# Nanobody Replacements Against a TOBE Domain-Containing Protein from Bradyrhizobium

The target is a TOBE domain-containing protein from Bradyrhizobium; the sequence shown may be one domain of it. Residues are numbered sequentially along each chain.

Target sequence: MAEFIGESNLICGRVTGGGRITMTGNRSIAVPAGAWDEGSELTLMVRPEKIRLAGAHDTVADGVNDLSGEVASVSFVGGMTRVTVKVENSLTITAKMMSERAESRVQPGAPVRLCWSPTDMVVLKE

Starting nanobody sequence: EVQLVESGGGVVQPGGSLRLSCVASRIIVRSHTMAWYRQTPGNQRDWLATITSSGRLYYADSVKGRFTVSRDNAKNTVYLQMNSLRPEDTALYYCRDLPNFYWGQGTLVTVSS

Here is the predicted structure of the unmutated complex.
Amino acid sequence: MAEFIGESNLICGRVTGGGRITMTGNRSIAVPAGAWDEGSELTLMVRPEKIRLAGAHDTVADGVNDLSGEVASVSFVGGMTRVTVKVENSLTITAKMMSERAESRVQPGAPVRLCWSPTDMVVLKE
Amino acid sequence: EVQLVESGGGVVQPGGSLRLSCVASRIIVRSHTMAWYRQTPGNQRDWLATITSSGRLYYADSVKGRFTVSRDNAKNTVYLQMNSLRPEDTALYYCRDLPNFYWGQGTLVTVSS
């Protein structure tokens, strides 16, 4: 089967130890396990389908990445809902999920949290 | 607990204007993201406009250029100015504090000749 990958999220940051990178604006996320040199830059990819949206008051499990953002747009294609979220420092992250009729927290302007497992990320640049 | 009271609805001819008000209690609208929705027959609530706590404005394509959301912090009130109204704008209009899920009674807008 062709490996045409759909939309991807690219996240860049500097290795700061403990299996983490720090992005612009001093936000920190966990990355896949590896022998990363402290101070080096990594570029990582995570597919929109791996991103879950959580509300401001939802509990997020330990070890799961958790970035706060603001919904910028919502679109519907083929039974899927595509949500674009603005994170601080102009980073935009896209999540894709099956459409839900009454999911009001995914409206433009709404505060949301982007959640994903670091094991769903792929390192593209070492 | 949080109370949002919509008002300003009424009957208006096509092409007319109305200004809806949403008075809030127990929250400070300046500090909250506030949004307007409308509900037409069929129990569907459609998002229309958002004003974020930082003052950014978002509009649904169906109302962009015709509706304007604003707030008056002294009155703890959010407004929806509706211009160039069309019969398809007939609906029950609600405001909402995102992320809260409270829905008030709404205010009815009827656009008919």

All structures, gains, losses and neutral results reported here are computed estimates, not measurements.

## Trial 1: p.Tyr58Arg

For the binder carrying p.Tyr58Arg, the association with the target was predicted to be disfavored relative to the parent sequence, the best design so far, which at this point was the starting nanobody. It was therefore left unchanged. Tyr58 lies in CDR2, where it hydrogen-bonded to target Glu70 and packed against Glu70, Pro108 and Gly109. The model gave no reliable placement for Arg58, so its contacts cannot be described. Arginine could in principle pair with Glu70, but it lacks the aromatic ring that covered Pro108 and Gly109, which may account for the loss.

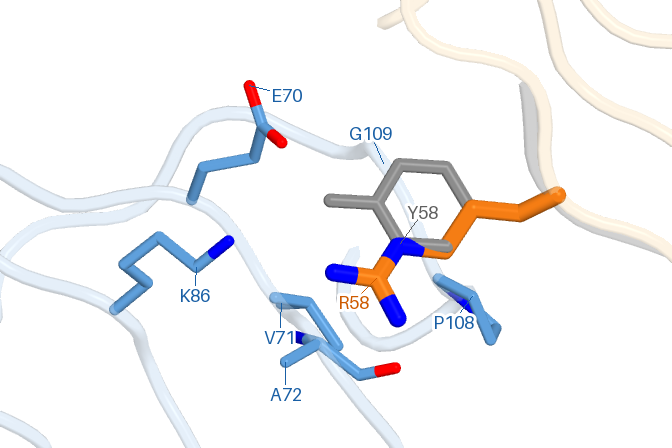
Close-up of p.Tyr58Arg laid onto the earlier design's pose, with the old side chain gray, the new one orange and target residues Glu70, Val71, Ala72, Lys86, Pro108 and Gly109 blue. Only one of the repeated predictions is pictured each time, with dashes for its possible hydrogen bonds; the text goes by what most predictions agree on, which may be fewer bonds.

## Trial 2: p.Tyr58Phe

Scoring p.Tyr58Phe suggested poorer binding to the target, and the parent sequence was retained. This replacement kept the aromatic ring of Tyr58 and removed only its hydroxyl group. In the parent, Tyr58 both hydrogen-bonded to target Glu70 and packed on Glu70, Pro108 and Gly109. Phenylalanine cannot make that side-chain hydrogen bond, a likely contributor to the poorer result. The variant's own pose was too uncertain to show which packing contacts survived.

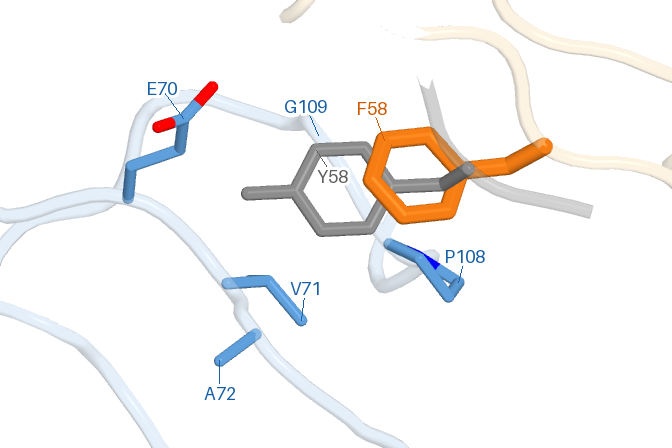
Close-up of p.Tyr58Phe with target residues Glu70, Val71, Ala72, Pro108 and Gly109.

## Trial 3: p.Thr50Gln

p.Thr50Gln: binding was predicted to deteriorate versus the parent sequence, which was kept. Thr50, in CDR2, used its side chain to hydrogen-bond to the backbone of target Pro108 and also packed on Gly109. Glutamine is still polar, so hydrogen-bonding capacity was not lost in principle. It is, however, considerably longer, and the extra bulk may have fitted poorly where threonine sat close to the target. No trustworthy pose was obtained for Gln50, so this remains an inference.

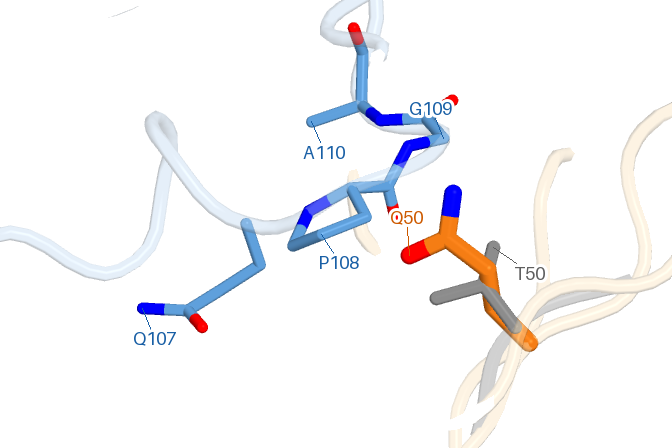
Close-up of p.Thr50Gln laid onto the earlier design's pose, with target residues Gln107, Pro108, Gly109 and Ala110.

## Trial 4: p.Thr33Ile/p.Tyr58Phe

Regarding the target, the p.Thr33Ile/p.Tyr58Phe variant was predicted to be a worse binder than the parent sequence, and neither replacement was carried forward. Thr33, in CDR1, made only marginal contact with target Gly109, whereas Tyr58 held its hydrogen bond to Glu70 and its packing on Glu70, Pro108 and Gly109. Neither new side chain was placed with confidence. Because p.Tyr58Phe alone had also lowered predicted binding in this same parent, the missing hydroxyl may again have contributed. Isoleucine at position 33 did not rescue the design, but its separate effect was not isolated.

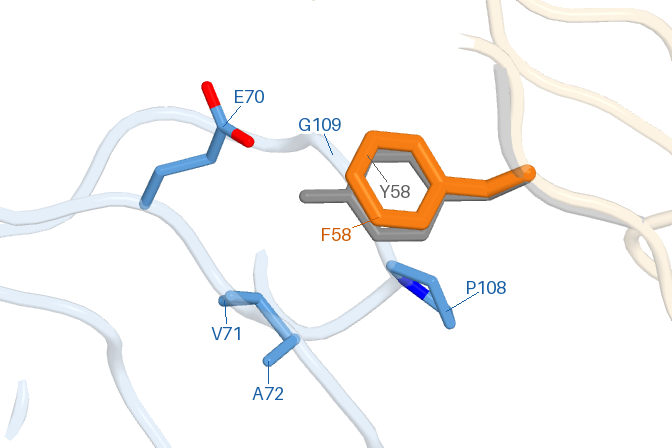
Close-up of p.Tyr58Phe from the double variant, laid onto the earlier design's pose, with target residues Glu70, Val71, Ala72, Pro108 and Gly109.

## Trial 5: p.Arg56Leu

Relative to the parent sequence, the predicted affinity of the p.Arg56Leu binder for the target was lowered, and Arg56 was retained. This CDR2 residue formed a salt bridge with target Glu70, although its positive charge also lay near that of target Lys86. Leucine can form no salt bridge, and its bulky nonpolar side chain would be poorly suited to a site between two charged residues, which may explain the decline. The pose of Leu56 was not resolved confidently.

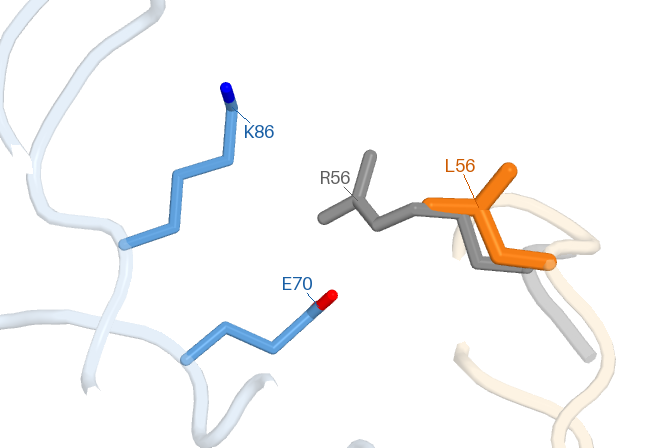
Close-up of p.Arg56Leu with target residues Glu70 and Lys86.

## Trial 6: p.Pro99Thr

Binding with p.Pro99Thr was predicted to improve by a large margin, and the variant became the new parent sequence. Position 99 is in CDR3. Pro99 had only grazed target His57, and Thr99 made similarly slight contact with target Pro111, so the direct exchange does not explain the gain. The larger changes were at neighboring positions: the side chains of binder Tyr37 and Arg96 now hydrogen-bonded to the backbone of target Ser104, and Arg96 also packed on Arg105. Replacing proline, whose ring restricts the backbone, may have let CDR3 settle differently.

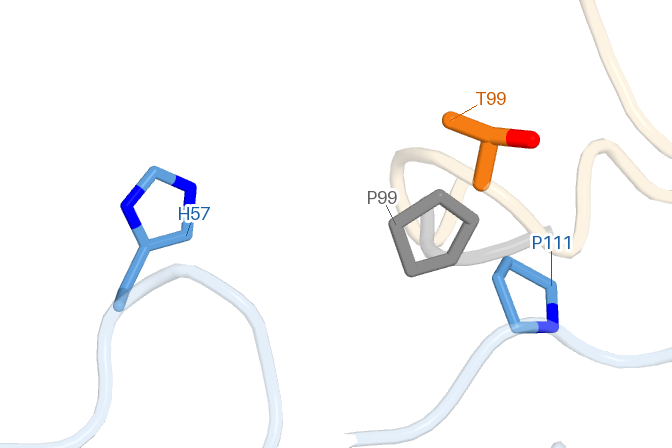
Close-up of p.Pro99Thr with target residues His57 and Pro111.

## Trial 7: p.Tyr58Trp

For the binder carrying p.Tyr58Trp, the association with the target was predicted to be strongly disfavored relative to the parent sequence, which stayed in place. Tyr58 still hydrogen-bonded to target Glu70 and packed on Glu70, Pro108 and Gly109. Tryptophan is aromatic, but it is larger and lacks tyrosine's hydroxyl group. A poor fit for the added bulk is one plausible reason for the large loss. The modelled position of Trp58 was too uncertain to identify the contacts it made.

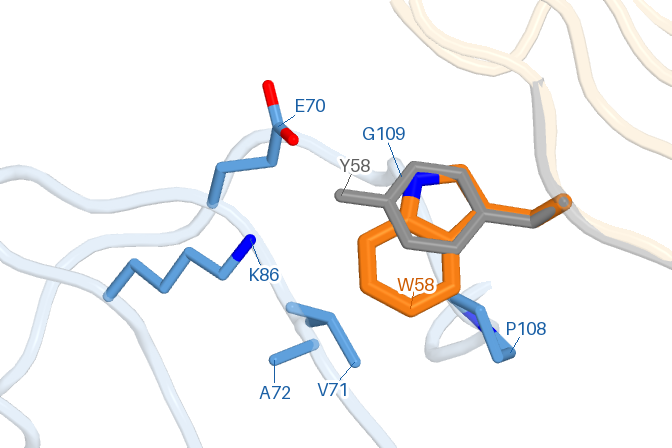
Close-up of p.Tyr58Trp laid onto the earlier design's pose, with target residues Glu70, Val71, Ala72, Lys86, Pro108 and Gly109.

## Trial 8: p.Arg96Pro

Scoring p.Arg96Pro suggested better binding to the target, and the replacement was added to the parent sequence alongside Thr99. Before the change, Arg96 in CDR3 hydrogen-bonded to both the backbone and the side chain of target Ser104 and packed on Arg105. Pro96 made no lasting contact with the target, so the predicted gain came despite the loss of several interactions. Removing a positive charge from beside target Arg105 may have helped. Binder Phe101 also gained packing on Ser104, which may have offset part of what was lost.

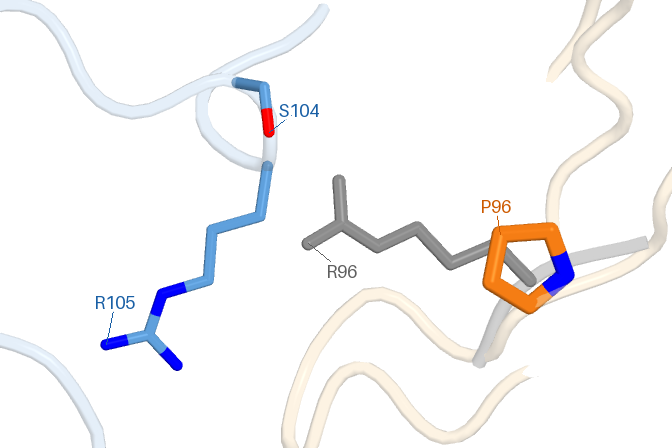
Close-up of p.Arg96Pro with target residues Ser104 and Arg105.

## Trial 9: p.Thr99Arg

p.Thr99Arg: binding was predicted to deteriorate sharply versus the parent sequence, and Thr99 was kept. In this parent, the backbone of Thr99 hydrogen-bonded to target Arg105. The replacement introduced a long, positively charged side chain near that positively charged residue, so like-charge repulsion is a reasonable explanation. Arg99 could not be placed confidently, and whether the backbone hydrogen bond persisted is unknown.

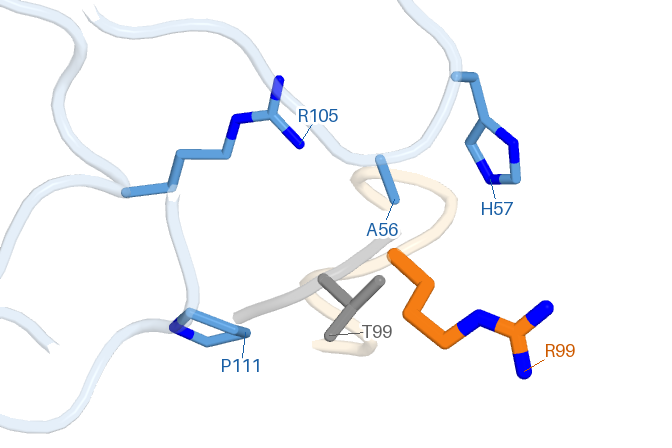
Close-up of p.Thr99Arg laid onto the earlier design's pose, with target residues Ala56, His57, Arg105 and Pro111.

## Trial 10: p.Phe101Ile

Regarding the target, the p.Phe101Ile variant was predicted to be a worse binder than the parent sequence, so Phe101 remained. This CDR3 residue packed on target Ser104 and Arg105. Ile101 retained the contact with Arg105 but lost the one with Ser104. Isoleucine is nonpolar like phenylalanine, but smaller and without an aromatic ring. Its reduced reach across the two target residues probably contributed to the decline.

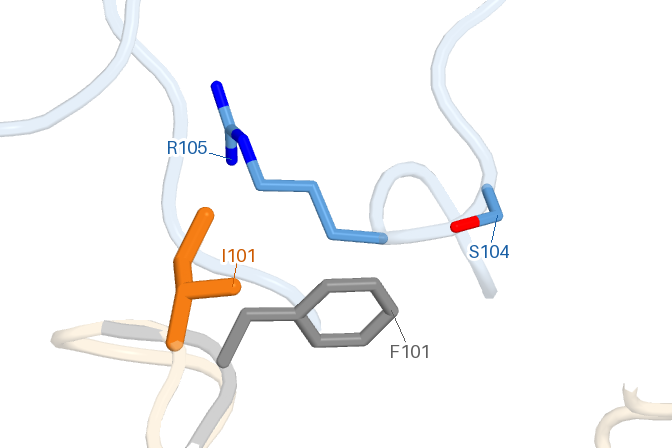
Close-up of p.Phe101Ile with target residues Ser104 and Arg105.

## Trial 11: p.Arg30Ser

Relative to the parent sequence, the predicted affinity of the p.Arg30Ser binder for the target was neither raised nor lowered appreciably, and the replacement was not adopted. Arg30, in CDR1, had no lasting contact with the target, and neither did Ser30. Although the exchange removed a charge and much of the side chain's size, it did so away from the modelled interface, which is consistent with the neutral result.

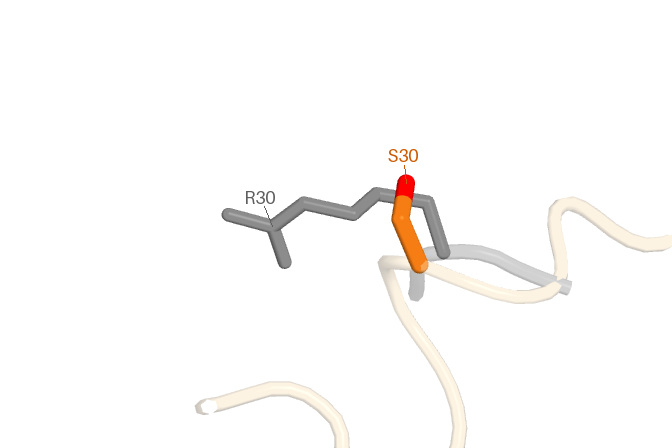
Close-up of p.Arg30Ser, with no target residue close enough to be drawn.

## Trial 12: p.Arg56Gly

Binding with p.Arg56Gly was predicted to hold at about the level of the parent sequence, which was left as it was. Arg56 formed a salt bridge with target Glu70; Gly56, having no side chain, made no lasting contact. Binder Tyr58 gained a hydrogen bond to target Lys86, which may have partly compensated. Together with the poorer p.Arg56Leu result in the starting design, this suggests that losing the salt bridge may cost less than placing a bulky nonpolar group there, although the two parents differed.

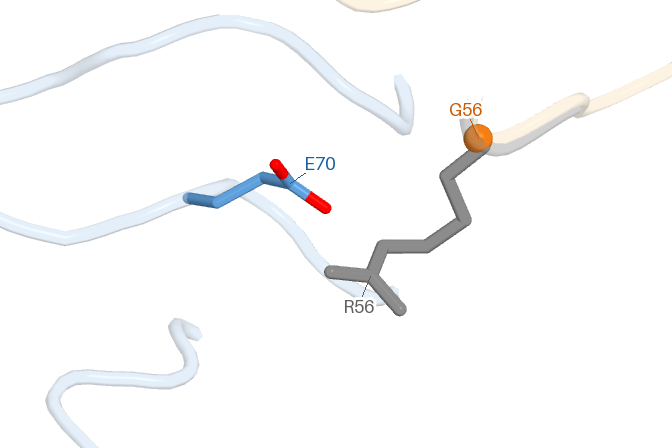
Close-up of p.Arg56Gly with target residue Glu70.

## Trial 13: p.Tyr58Arg in the current parent

For the binder carrying p.Tyr58Arg, now tested alongside Pro96 and Thr99, the association with the target was predicted to be strongly disfavored relative to the parent sequence. Tyr58 was kept. Its contacts were those seen in the starting design: a hydrogen bond to target Glu70 and packing on Glu70, Pro108 and Gly109. Arg58 again lacked a dependable pose. Loss of the aromatic surface remains a plausible reason, and the changed CDR3 did not make arginine acceptable at this position.

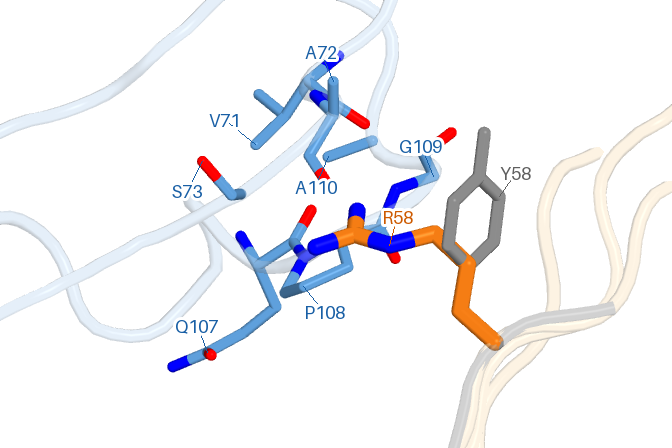
Close-up of p.Tyr58Arg laid onto the earlier design's pose, with target residues Val71, Ala72, Ser73, Gln107, Pro108, Gly109 and Ala110.

## Trial 14: p.Arg30Ser/p.Thr33Ser

Scoring p.Arg30Ser/p.Thr33Ser suggested better binding to the target, and both replacements entered the parent sequence. Position 30 again made no lasting contact. At position 33, Thr33 had packed on target Pro111, whereas the side chain of Ser33 hydrogen-bonded to the backbone of Gly109. Elsewhere, the backbone of binder Leu98 gained a hydrogen bond to Arg105, while Thr50 lost its packing on Pro108. Since p.Arg30Ser alone had been neutral in the same parent, the gain probably depended on p.Thr33Ser, whose smaller polar side chain may have suited the site. That replacement was not tested alone.

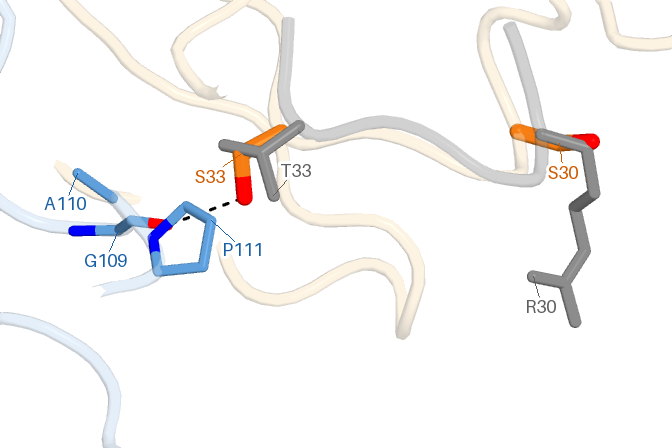
Close-up of p.Arg30Ser/p.Thr33Ser with target residues Gly109, Ala110 and Pro111.

## Trial 15: p.Phe101Tyr

p.Phe101Tyr: binding was predicted to deteriorate versus the parent sequence, and Phe101 was retained. Phe101 packed on target Ser104 and Arg105. Tyr101 kept the packing on Arg105 and added a side-chain hydrogen bond to that residue's backbone, but it no longer packed on Ser104. Binder Tyr37 also lost its hydrogen bond to the Ser104 backbone, and Leu98 lost both its backbone hydrogen bond to Arg105 and its packing there. Tyr58 gained packing on Ala72. The added hydroxyl may have shifted the loop enough that one new hydrogen bond did not repay these losses.

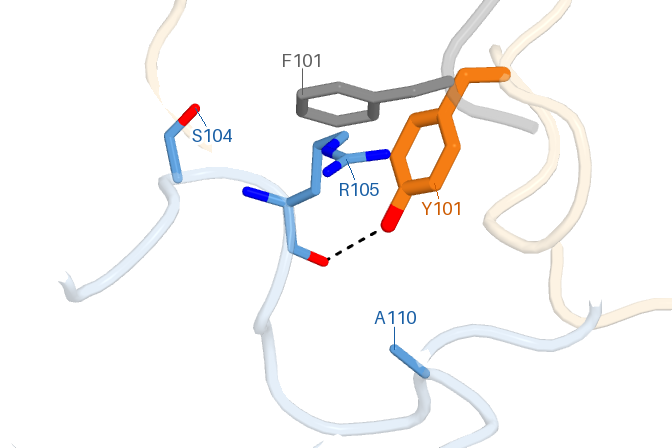
Close-up of p.Phe101Tyr with target residues Ser104, Arg105 and Ala110.

## Trial 16: p.Phe101Trp

Regarding the target, the p.Phe101Trp variant was predicted to be a worse binder than the parent sequence, which was not altered. Trp101 packed on target Arg105 but, unlike Phe101, not on Ser104. Binder Leu98 again lost its backbone hydrogen bond to Arg105 and its packing on that residue, while Tyr58 gained packing on Ala72. Tryptophan preserved aromaticity but added bulk, which may have disturbed the neighboring contacts.

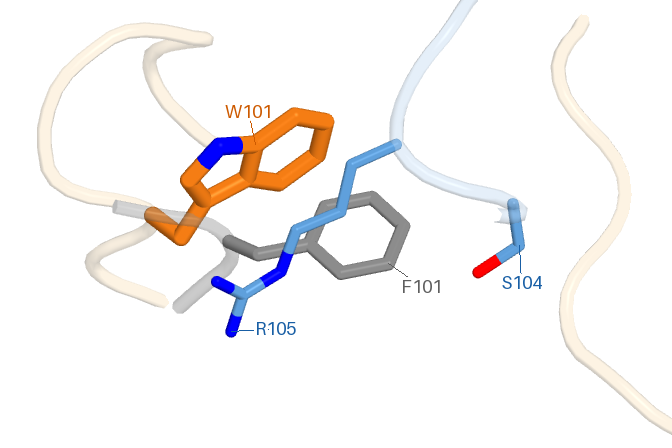
Close-up of p.Phe101Trp with target residues Ser104 and Arg105.

## Final design

The best design overall was the parent sequence established in trial 14, carrying p.Arg30Ser/p.Thr33Ser/p.Arg96Pro/p.Pro99Thr. Its predicted binding was far better than that of the starting nanobody, and its interface was modelled with confidence.

Final nanobody sequence: EVQLVESGGGVVQPGGSLRLSCVASRIIVSSHSMAWYRQTPGNQRDWLATITSSGRLYYADSVKGRFTVSRDNAKNTVYLQMNSLRPEDTALYYCPDLTNFYWGQGTLVTVSS

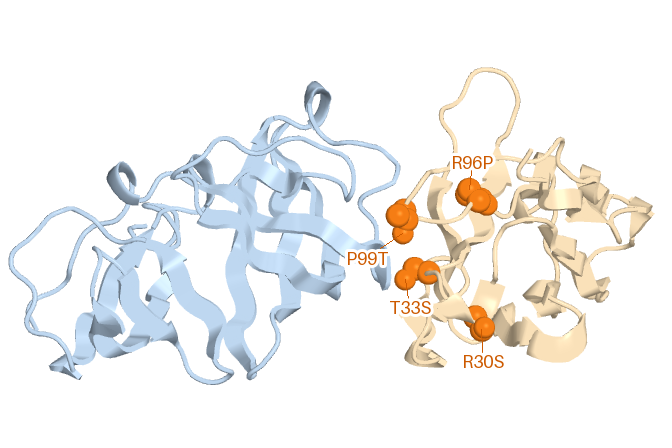
The whole final complex, with the target pale blue, the binder pale orange and the side chains that differ from the start shown as orange spheres.

## What this target wants from a binder

The predictions favor a binder that covers target residues Ser104 to Ala110 while also reaching Glu70. Position 58 calls for tyrosine, which combines a hydroxyl group for Glu70 with an aromatic surface for Pro108 and Gly109. Phenylalanine, tryptophan and arginine were all predicted to be worse there.

At position 50, a compact polar side chain such as threonine is favored over the longer glutamine. At position 33, serine is promising because it can hydrogen-bond to the Gly109 backbone, though its benefit was seen only together with p.Arg30Ser. Isoleucine there was tested only beside an unfavorable replacement, so its own effect remains open. Position 30 appears tolerant.

In CDR3, phenylalanine at position 101 is favored for packing on both Ser104 and Arg105; isoleucine, tyrosine and tryptophan each lost the Ser104 contact. Threonine at position 99 was favored over both proline and arginine. Proline at position 96 was favored over arginine, despite making no lasting contact itself. Extra positive charge near target Arg105 therefore looks unwise.

Arginine at position 56 can pair with Glu70, but glycine was about equally good in the one background where it was tried; leucine is the choice to avoid. Tyr37, Trp47, Thr52, Leu98 and Asn100 also contact the target in the final model. They were never replaced, so their importance is suggested only by those contacts.